The target was the RNA-binding protein KhpA from the Parcubacteria group.

Target sequence: MATEEQKFLEGLIKRLVNKPDKVKISRTVNEKGVLLTVKVDPEDVGILIGKQGRHIKEIRQLVRLIGLKNKAFVSVRLEQPVQP

Starting antibody Fv, with VH and VL each numbered sequentially: VH: QVQLVQSGAEVKKPGSSVKVSCKASGGDANLNEAGWVRQAPGQGLEWVGSVSLSLSETNYARKFQGRVTITADKSSNIAYMELTSLRFEDTAVYYCARLRLVVEVGPHRKVYFTMEVWGQGTTVTVSS VL: QSALTQPPSASGSPGQSVTISCTGTYNDNGQLDYVSWYQQHAGKVPKLMIFENSKRPSGVPDRFSGSKSGNTASLTVSGLQAEDEADYYCSSTDTSTRRIVFGGGTKLTVL

Predicted structure:
Amino acid sequence: MATEEQKFLEGLIKRLVNKPDKVKISRTVNEKGVLLTVKVDPEDVGILIGKQGRHIKEIRQLVRLIGLKNKAFVSVRLEQPVQP
Amino acid sequence: QVQLVQSGAEVKKPGSSVKVSCKASGGDANLNEAGWVRQAPGQGLEWVGSVSLSLSETNYARKFQGRVTITADKSSNIAYMELTSLRFEDTAVYYCARLRLVVEVGPHRKVYFTMEVWGQGTTVTVSS
Amino acid sequence: QSALTQPPSASGSPGQSVTISCTGTYNDNGQLDYVSWYQQHAGKVPKLMIFENSKRPSGVPDRFSGSKSGNTASLTVSGLQAEDEADYYCSSTDTSTRRIVFGGGTKLTVL
Repeated sequence: MATEEQKFLEGLIKRLVNKPDKVKISRTVNEKGVLLTVKVDPEDVGILIGKQGRHIKEIRQLVRLIGLKNKAFVSVRLEQPVQP
Repeated sequence: QVQLVQSGAEVKKPGSSVKVSCKASGGDANLNEAGWVRQAPGQGLEWVGSVSLSLSETNYARKFQGRVTITADKSSNIAYMELTSLRFEDTAVYYCARLRLVVEVGPHRKVYFTMEVWGQGTTVTVSS
Repeated sequence: QSALTQPPSASGSPGQSVTISCTGTYNDNGQLDYVSWYQQHAGKVPKLMIFENSKRPSGVPDRFSGSKSGNTASLTVSGLQAEDEADYYCSSTDTSTRRIVFGGGTKLTVL
């Protein structure tokens, strides 16, 4: 079941990238807290990171605020696909 | 499936420069993240440096700082490594690799690279 | 100065298990993490065997497994076969510099 922070992140990412149909988001809980993993087309990675990482930091802060009710540590992970 | 093809072997004199190219072809042929690793005869793998177009960064191993320039051309999917002021100890096989990038942002931003695909290697020999 | 230490050699007989260690520290007294392992047969290019401590790329046999505890990562090769004879390198990214670091390599011999 997708959580509020996951739904928000997916909606936001799809509006920011050039290939929204390639966006996949998953959620895991680990020792560091909640991890939201974002997979996008390789050409969209730089758009989400932004200069000096400003965009990805802002995105994470917004996602954290959405999920704040449970005071979980939320991390956002952006990864390129693994080659077969 | 992506393949990386490097330029041919080079024989150079001490004090000169070498520029090695690495072209991605096949499947998803991007080189948005490219790294260079060398291996001297009988030795292990040694990191030279990288370029990341996604991060708008280059990173060079300390021993190569000031002597190496690594670039990538997004439109052609070619990465280059130029090493200047060559010495005898620079004799090695130079591999390019496509790097898989992971960026994880929590309280701090962390960046991880994995060499997912390797080129065939380019032998650079420095001799008089 | 390598930040990652591996034994220079390891050996086992066919069918046995061998574990290769990779120990290090880097940046800010942080723990070793996101370790990759590469296999290199003599005269060949390296091949990615394990990434993110324990994940296998498609096509890598499941007898290759990776793990991490504290500042030590391990590559375990079970059901050892003659073709596993190769050099094995661990690698990690120094998060403070974003430079990649390799271990010194381990020559695995199949007896």

Every structure described here was modelled, and every outcome is a prediction from those models rather than a measurement.

## Step 1: VL Y34L

VL Y34L, in CDR-L1, was predicted to boost binding and was kept. Tyrosine and leucine alike only grazed R77, on a target strand, so local contacts did not explain the gain. Elsewhere, VH R98 gained a hydrogen bond to target Q83 and VH V102 settled against target E79, suggesting an indirect adjustment of CDR-H3.

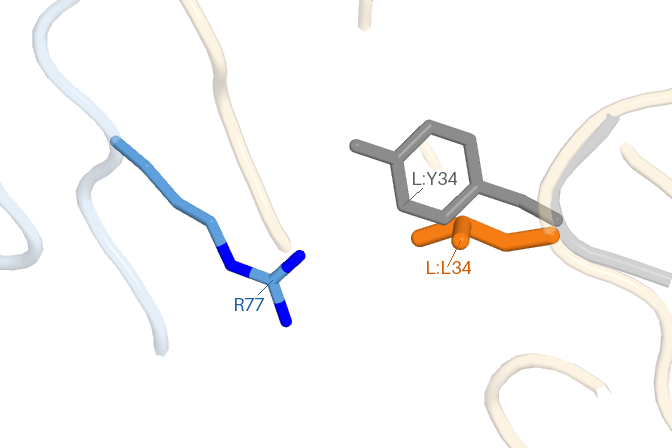
VL Y34L near target R77, with the old side chain in gray, the new one in orange and target residues in blue. Only one of the repeated predictions is pictured each time, with dashes for its possible hydrogen bonds; only those that persist from model to model count as bonds in the text.

## Step 2: VH E116Q

With VH E116Q, in CDR-H3, the modelled interface improved, and the mutation was carried forward. Both side chains rested against Q83 in the target's C-terminal tail, and VH R100 now also lay against target Q80. Glutamine keeps glutamate's shape without its charge, which may be easier to accommodate against an uncharged stretch of the target.

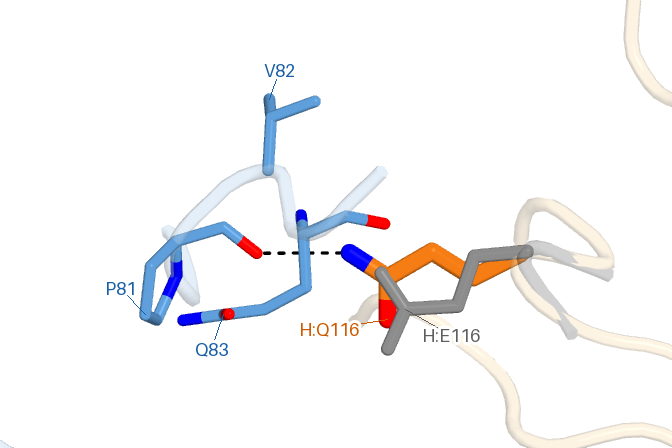
VH E116Q beside target P81, V82 and Q83.

## Step 3: VL L34Q and F51L

Together, VL L34Q in CDR-L1 and F51L in the framework scored level with the best design so far and were not kept. VL Q34 remained at the fringe of target R77, while leucine replaced phenylalanine's nonpolar contact with target V82. VH E104 gained a salt bridge to target R77, and VH R100 and Q116 gained hydrogen bonds to the backbone of the target's tail, all without net predicted benefit.

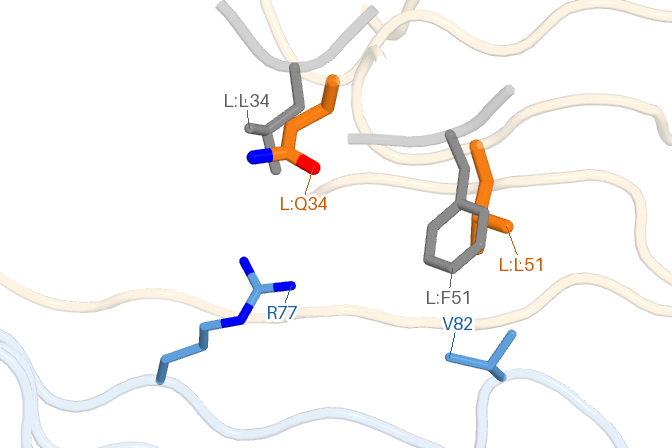
VL F51L and L34Q with target R77 and V82.

## Step 4: VH V103H

VH V103H, in CDR-H3, left predicted binding essentially unchanged, so valine stayed. Histidine preserved the backbone hydrogen bond to L78 on the target strand and reached the helix residue I49. VH R109 gained contact with target K57, while VH V102 lost contact with target E79. Main-chain pairing needs no particular side chain, which may explain the tolerance.

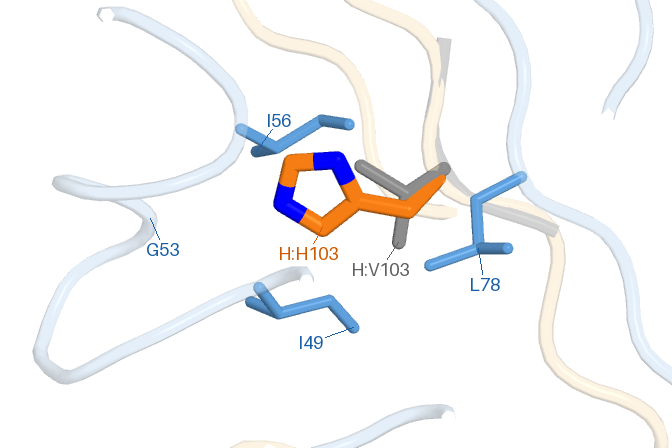
VH V103H among target I49, G53, I56 and L78.

## Step 5: VH R100T, V103M and V105M

The CDR-H3 mutations VH R100T, V103M and V105M scored far below the best design so far and were discarded. The methionines maintained backbone pairing with target L78 and V76; VH M103 reached target I49, and VH M105 touched target I56, K57 and R60 as valine had.

Threonine still lay against target Q80 and V82, but lacked arginine's salt bridge to E79 and hydrogen bond to the Q80 backbone. These losses probably outweighed any relief of repulsion from target R77, although the methionines could also have contributed.

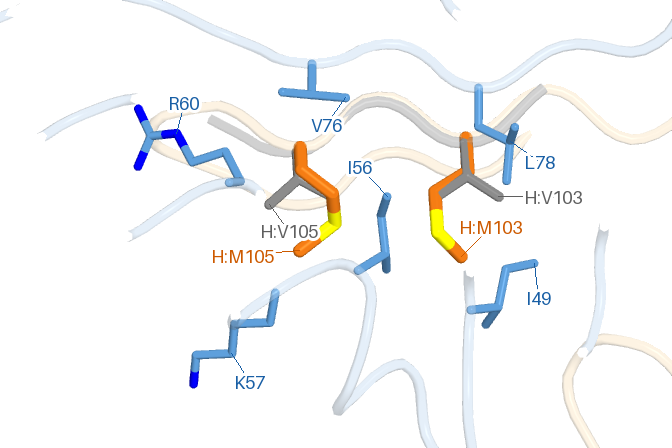
VH V105M and V103M with target I49, I56, K57, R60, V76 and L78.

## Step 6: VH S56Y and VL P57L

VH S56Y in CDR-H2 and VL P57L in CDR-L2 made a better predicted binder, and both were retained. Neither original residue had touched the target consistently. Tyrosine lay across target G46, G50 and K51 and hydrogen-bonded to the G46 backbone, while leucine just skimmed target V82 and Q83. VH S54 and R109 also gained contact with target V45 and G53, respectively. Glycines leave backbone exposed for a flat ring to cover, making tyrosine a plausible contributor, though it was not tested alone.

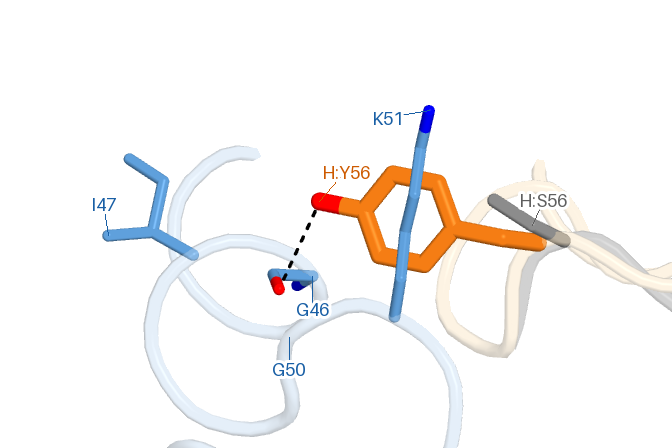
VH S56Y beside target G46, I47, G50 and K51.

## Step 7: VH N30H

The modelled interface neither improved nor deteriorated with VH N30H, in CDR-H1, and the mutation was dropped. Asparagine had only brushed P42, in a target helix, whereas histidine rested against it. Rings often sit well against proline, but this contact apparently added little.

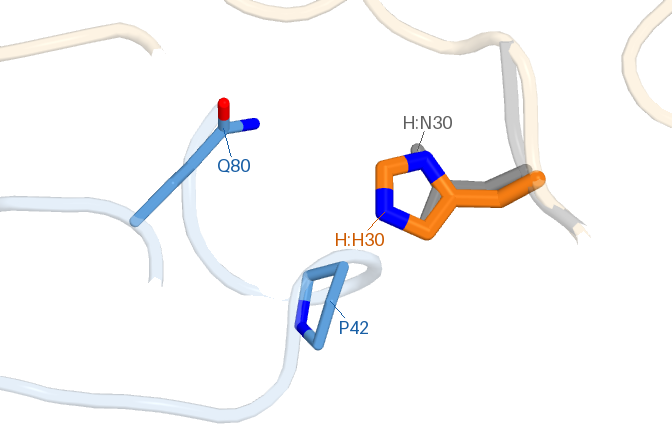
VH N30H with target P42 and Q80.

## Step 8: VL L34Y

The reversion VL L34Y scored about the same as the best design so far, so leucine remained. Tyrosine now hydrogen-bonded to target R77, which leucine scarcely reached. The advantage leucine had shown in step 1 thus seemed to depend on the surrounding design.

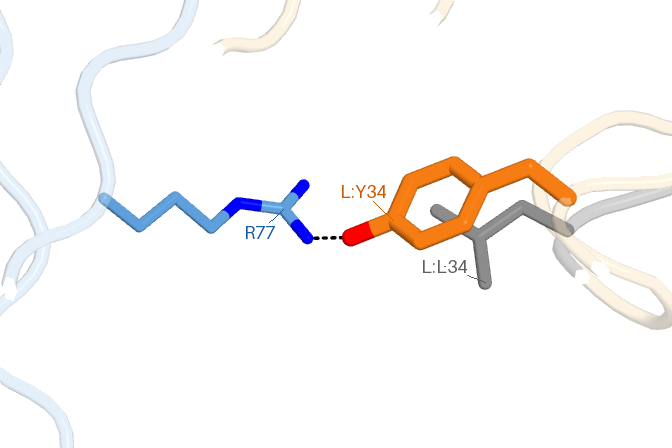
VL L34Y beside target R77.

## Step 9: VH Y56R, VH H108E and VL L34Y

Combining VH Y56R, VH H108E and VL L34Y was predicted to diminish binding sharply, and none was kept. Arginine lost tyrosine's contacts with target G46 and G50 and only grazed K51. VH 108, in CDR-H3, had no lasting target contact as either residue, and VL Y34 again bonded to target R77.

VH E104 gained a salt bridge to target R77, but VH E33 and R100 lost contacts with target Q80, and VH S54 slipped from target V45. Since the VL mutation had been neutral alone, the cause probably involved one or both VH mutations.

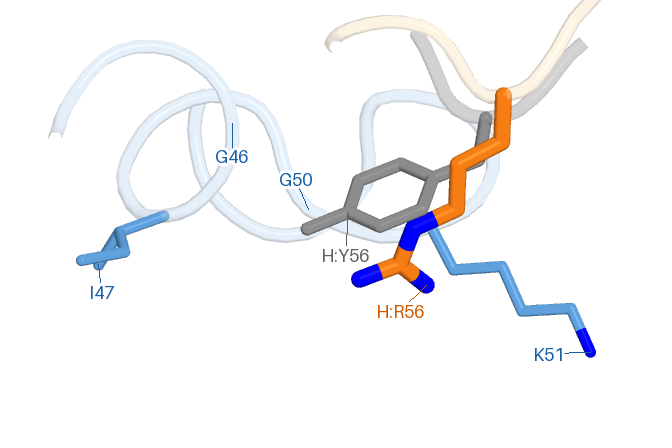
VH Y56R with target G46, I47, G50 and K51.

## Step 10: VH L101R

VH L101R, in CDR-H3, gave a much poorer predicted binder and was rejected. Leucine had nestled against target Q80, near V45 and I49, with its backbone hydrogen-bonded to Q80. The variant could not be placed reliably on the target, so its contacts were unknown. A long, charged side chain plausibly did not fit this partly nonpolar site.

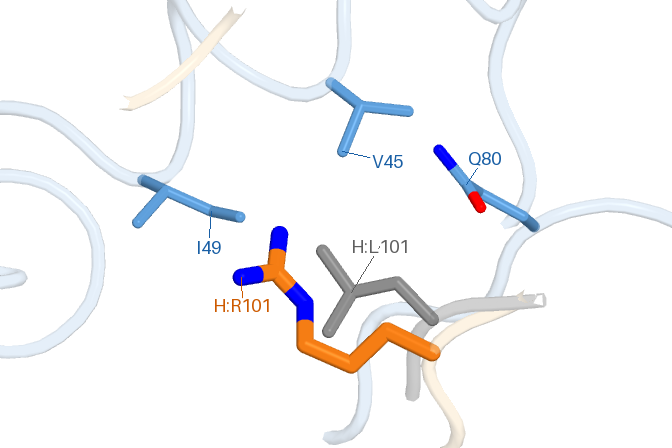
VH L101R, overlaid on the earlier design's pose, with target V45, I49 and Q80.

## Step 11: VH R100G, L101E and Q116Y

With VH R100G, L101E and Q116Y, all in CDR-H3, the modelled interface deteriorated severely, and the set was discarded. Again no trustworthy binding arrangement emerged. Glycine removed the side chain that paired with target E79, glutamate put a charge in leucine's place beside target Q80, and tyrosine replaced a glutamine that by then hydrogen-bonded to the target Q83 backbone. Their effects could not be separated.

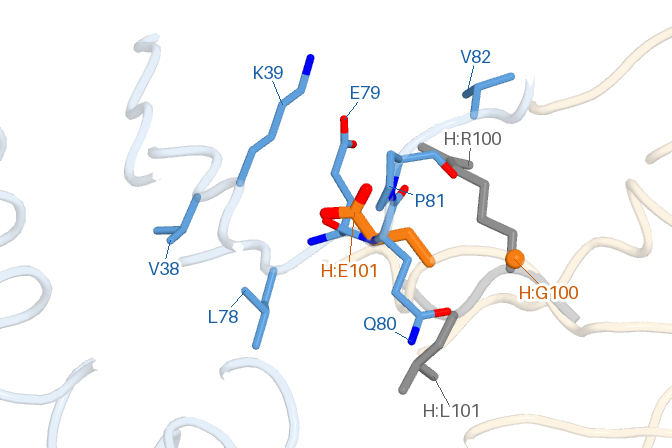
VH R100G and L101E, overlaid on the earlier design's pose, with target V38, K39 and L78 through V82.

## Step 12: VH L99Q, L101S and V103Y

The CDR-H3 set VH L99Q, L101S and V103Y scored far below the best design so far and was not adopted. VH 99 remained marginal to target Q80. Serine preserved the backbone hydrogen bonds to Q80 but lost leucine's side-chain contact. Tyrosine kept the pairing with target L78 and reached I49 and I56, while VH R109 left target G53. An underfilled position 101 or a crowded position 103 could each have been responsible.

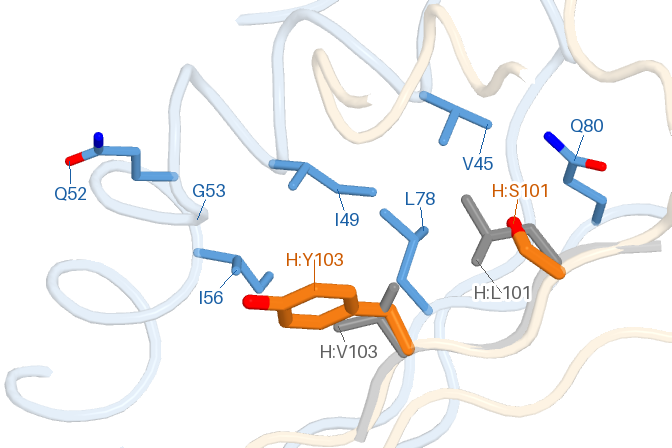
VH V103Y and L101S with target V45, I49, Q52, G53, I56, L78 and Q80.

## Step 13: VH Y56R, L99Y and R109M

VH Y56R, L99Y and R109M together were predicted to boost binding, and all were carried forward. Arginine at VH 56 retained only the contact with target K51, and VH Y99 stayed at the edge of target Q80. In CDR-H3, VH R109 had placed its positive charge near target K57; methionine instead lay against both G53 and K57, plausibly exchanging repulsion for contact with lysine's hydrocarbon stem.

VH L55 gained a backbone hydrogen bond to target Q52, VH K74 a salt bridge to E43, and VH V103 contact with I49, while VH S54 left V45. No mutation could be credited alone, but Y56R was evidently acceptable in a different setting from step 9.

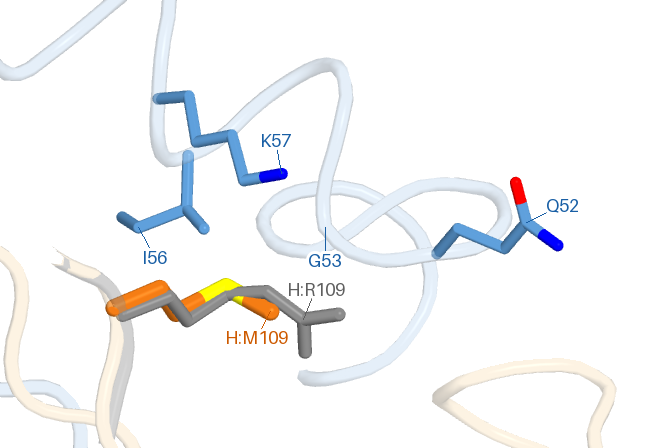
VH R109M with target Q52, G53, I56 and K57.

## Step 14: VH R100V and L101G

A far poorer predicted binder resulted from VH R100V and L101G, and both were discarded. Valine still touched target Q80 and V82 but lost the E79 salt bridge and the hydrogen bond to the Q80 backbone. Glycine maintained main-chain pairing with Q80 but gave up leucine's other contacts with it. VH K74 also lost target E43, and VH R98 and V117 lost Q83. Backbone pairing alone seemed insufficient here.

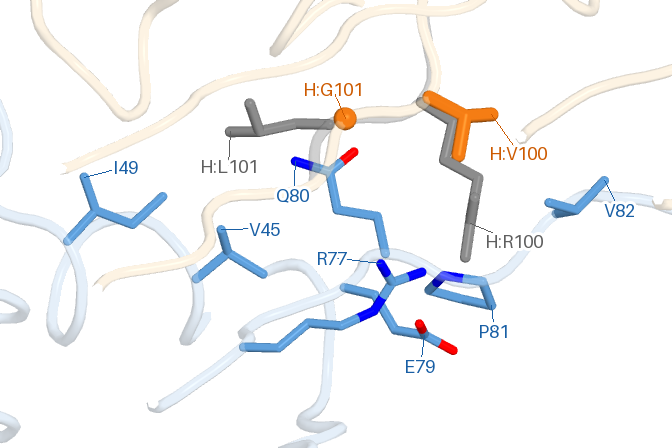
VH R100V and L101G with target V45, I49, R77 and E79 through V82.

## Step 15: VH L101Y, G106F and P107M

The modelled interface deteriorated markedly with VH L101Y, G106F and P107M in CDR-H3, so none was retained. Tyrosine kept the contacts with target Q80 and added V45. Phenylalanine kept the backbone hydrogen bond to target R60 and added S75, but methionine lost proline's contact with target F73. VH L55, R56 and R100 also lost contacts with target Q52, K51 and Q80, respectively. Glycine and proline often shape turns, so the loop may have been distorted, or tyrosine may have been too bulky.

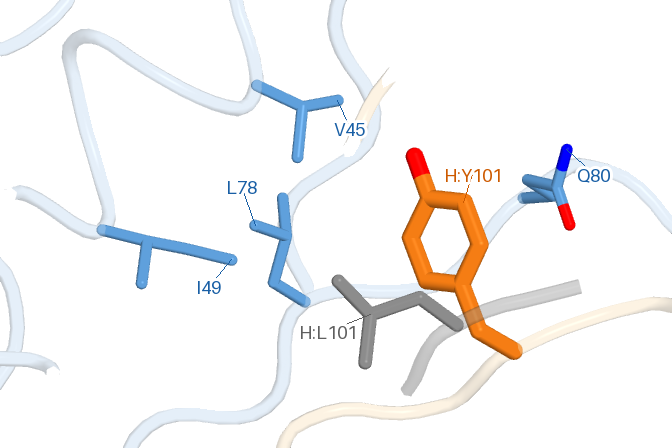
VH L101Y among target V45, I49, L78 and Q80.

## Step 16: VH R56D

VH R56D, in CDR-H2, made no appreciable difference to predicted binding, and arginine stayed. Aspartate lay against target K51 as arginine had, without forming a salt bridge. Charge seemed to matter little here, perhaps because the lysine's tip remained in solvent.

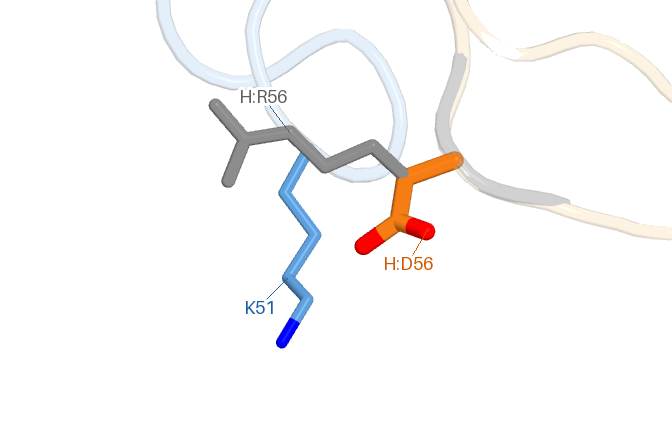
VH R56D beside target K51.

## Step 17: VL L57R

VL L57R, in CDR-L2, scored on a par with the best design so far and was not kept. Leucine's faint contact with target V82 and Q83 gave way to a hydrogen bond to the backbone of P84. A bond to a probably mobile chain end may offer little over one to water.

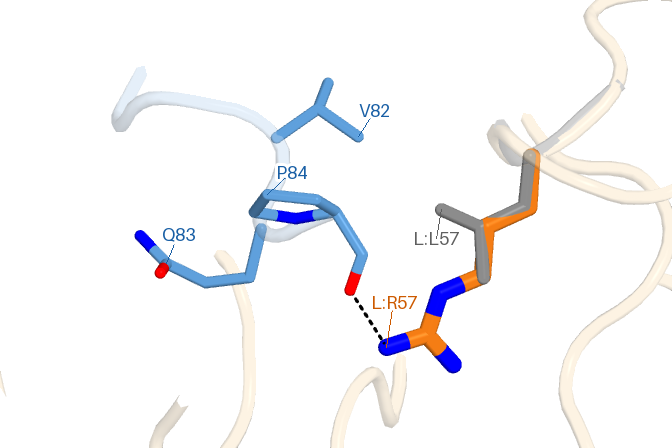
VL L57R with target V82, Q83 and P84.

## Step 18: VH S54A, V103I and M115L

Predicted binding held steady with VH S54A in CDR-H2 plus V103I and M115L in CDR-H3, and the set was not adopted. Alanine, like serine, only skirted target V45, G46, I49 and G50. Isoleucine reproduced valine's contacts with target I49 and L78, and VH 115 remained without a stable partner. VH L55 gained contact with target Q52 as VH V117 lost Q83, a small reshuffle consistent with conservative mutations.

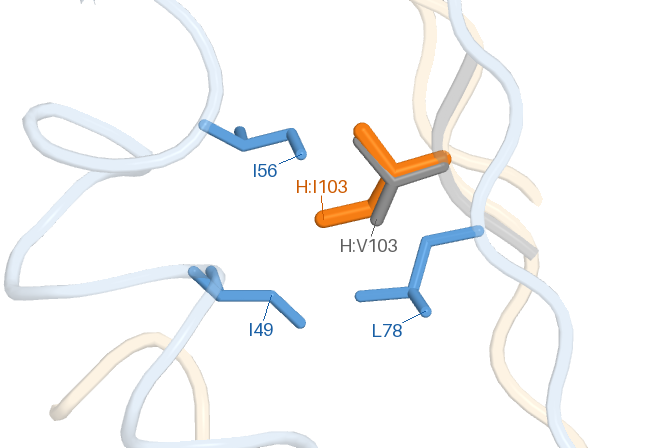
VH V103I with target I49, I56 and L78.

## The final design

The best design overall came from step 13. It carried VH S56R, L99Y, R109M and E116Q with VL Y34L and P57L, scored far above the starting Fv, and had a confidently modelled interface.

Final sequence: VH: QVQLVQSGAEVKKPGSSVKVSCKASGGDANLNEAGWVRQAPGQGLEWVGSVSLSLRETNYARKFQGRVTITADKSSNIAYMELTSLRFEDTAVYYCARYRLVVEVGPHMKVYFTMQVWGQGTTVTVSS VL: QSALTQPPSASGSPGQSVTISCTGTYNDNGQLDLVSWYQQHAGKVPKLMIFENSKRLSGVPDRFSGSKSGNTASLTVSGLQAEDEADYYCSSTDTSTRRIVFGGGTKLTVL

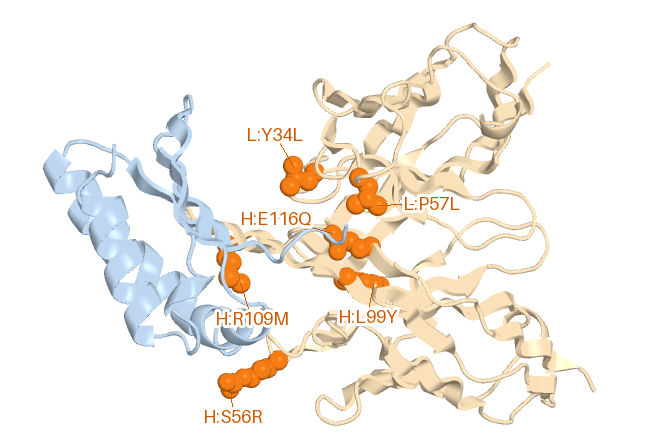
The final complex, with the target in pale blue, the binder in pale orange and side chains that differ from the start as orange spheres.

## What the predictions favor

The predictions favored a CDR-H3 running along the target's strand, with the backbones of VH 101, 103 and 105 paired to target Q80, L78 and V76. They favored arginine at VH 100, bridging to target E79, and a medium-sized nonpolar leucine at VH 101. Every variant that altered either scored far lower, although only L101R was tested alone.

Valine sufficed at VH 103 and 105 against the target's helical face, and 103 also tolerated histidine or isoleucine. VH G106 and P107, meeting target R60 and F73, appeared safest unchanged. Neutral glutamine was preferred to glutamate at VH 116 beside target Q83 and, less certainly, methionine to arginine at VH 109 beside target K57. Around this core, VH N32 and K74 engaged target E43, VH L55 covered I49, and VL E52 paired with R77.

The changes to avoid were charged, very small or bulky replacements at VH 101, loss of the VH R100 salt bridge, and remodelling of the CDR-H3 turn. Added contacts at VH 30, VL 34 and VL 57, like charge reversal at VH 56, brought no predicted gain on their own.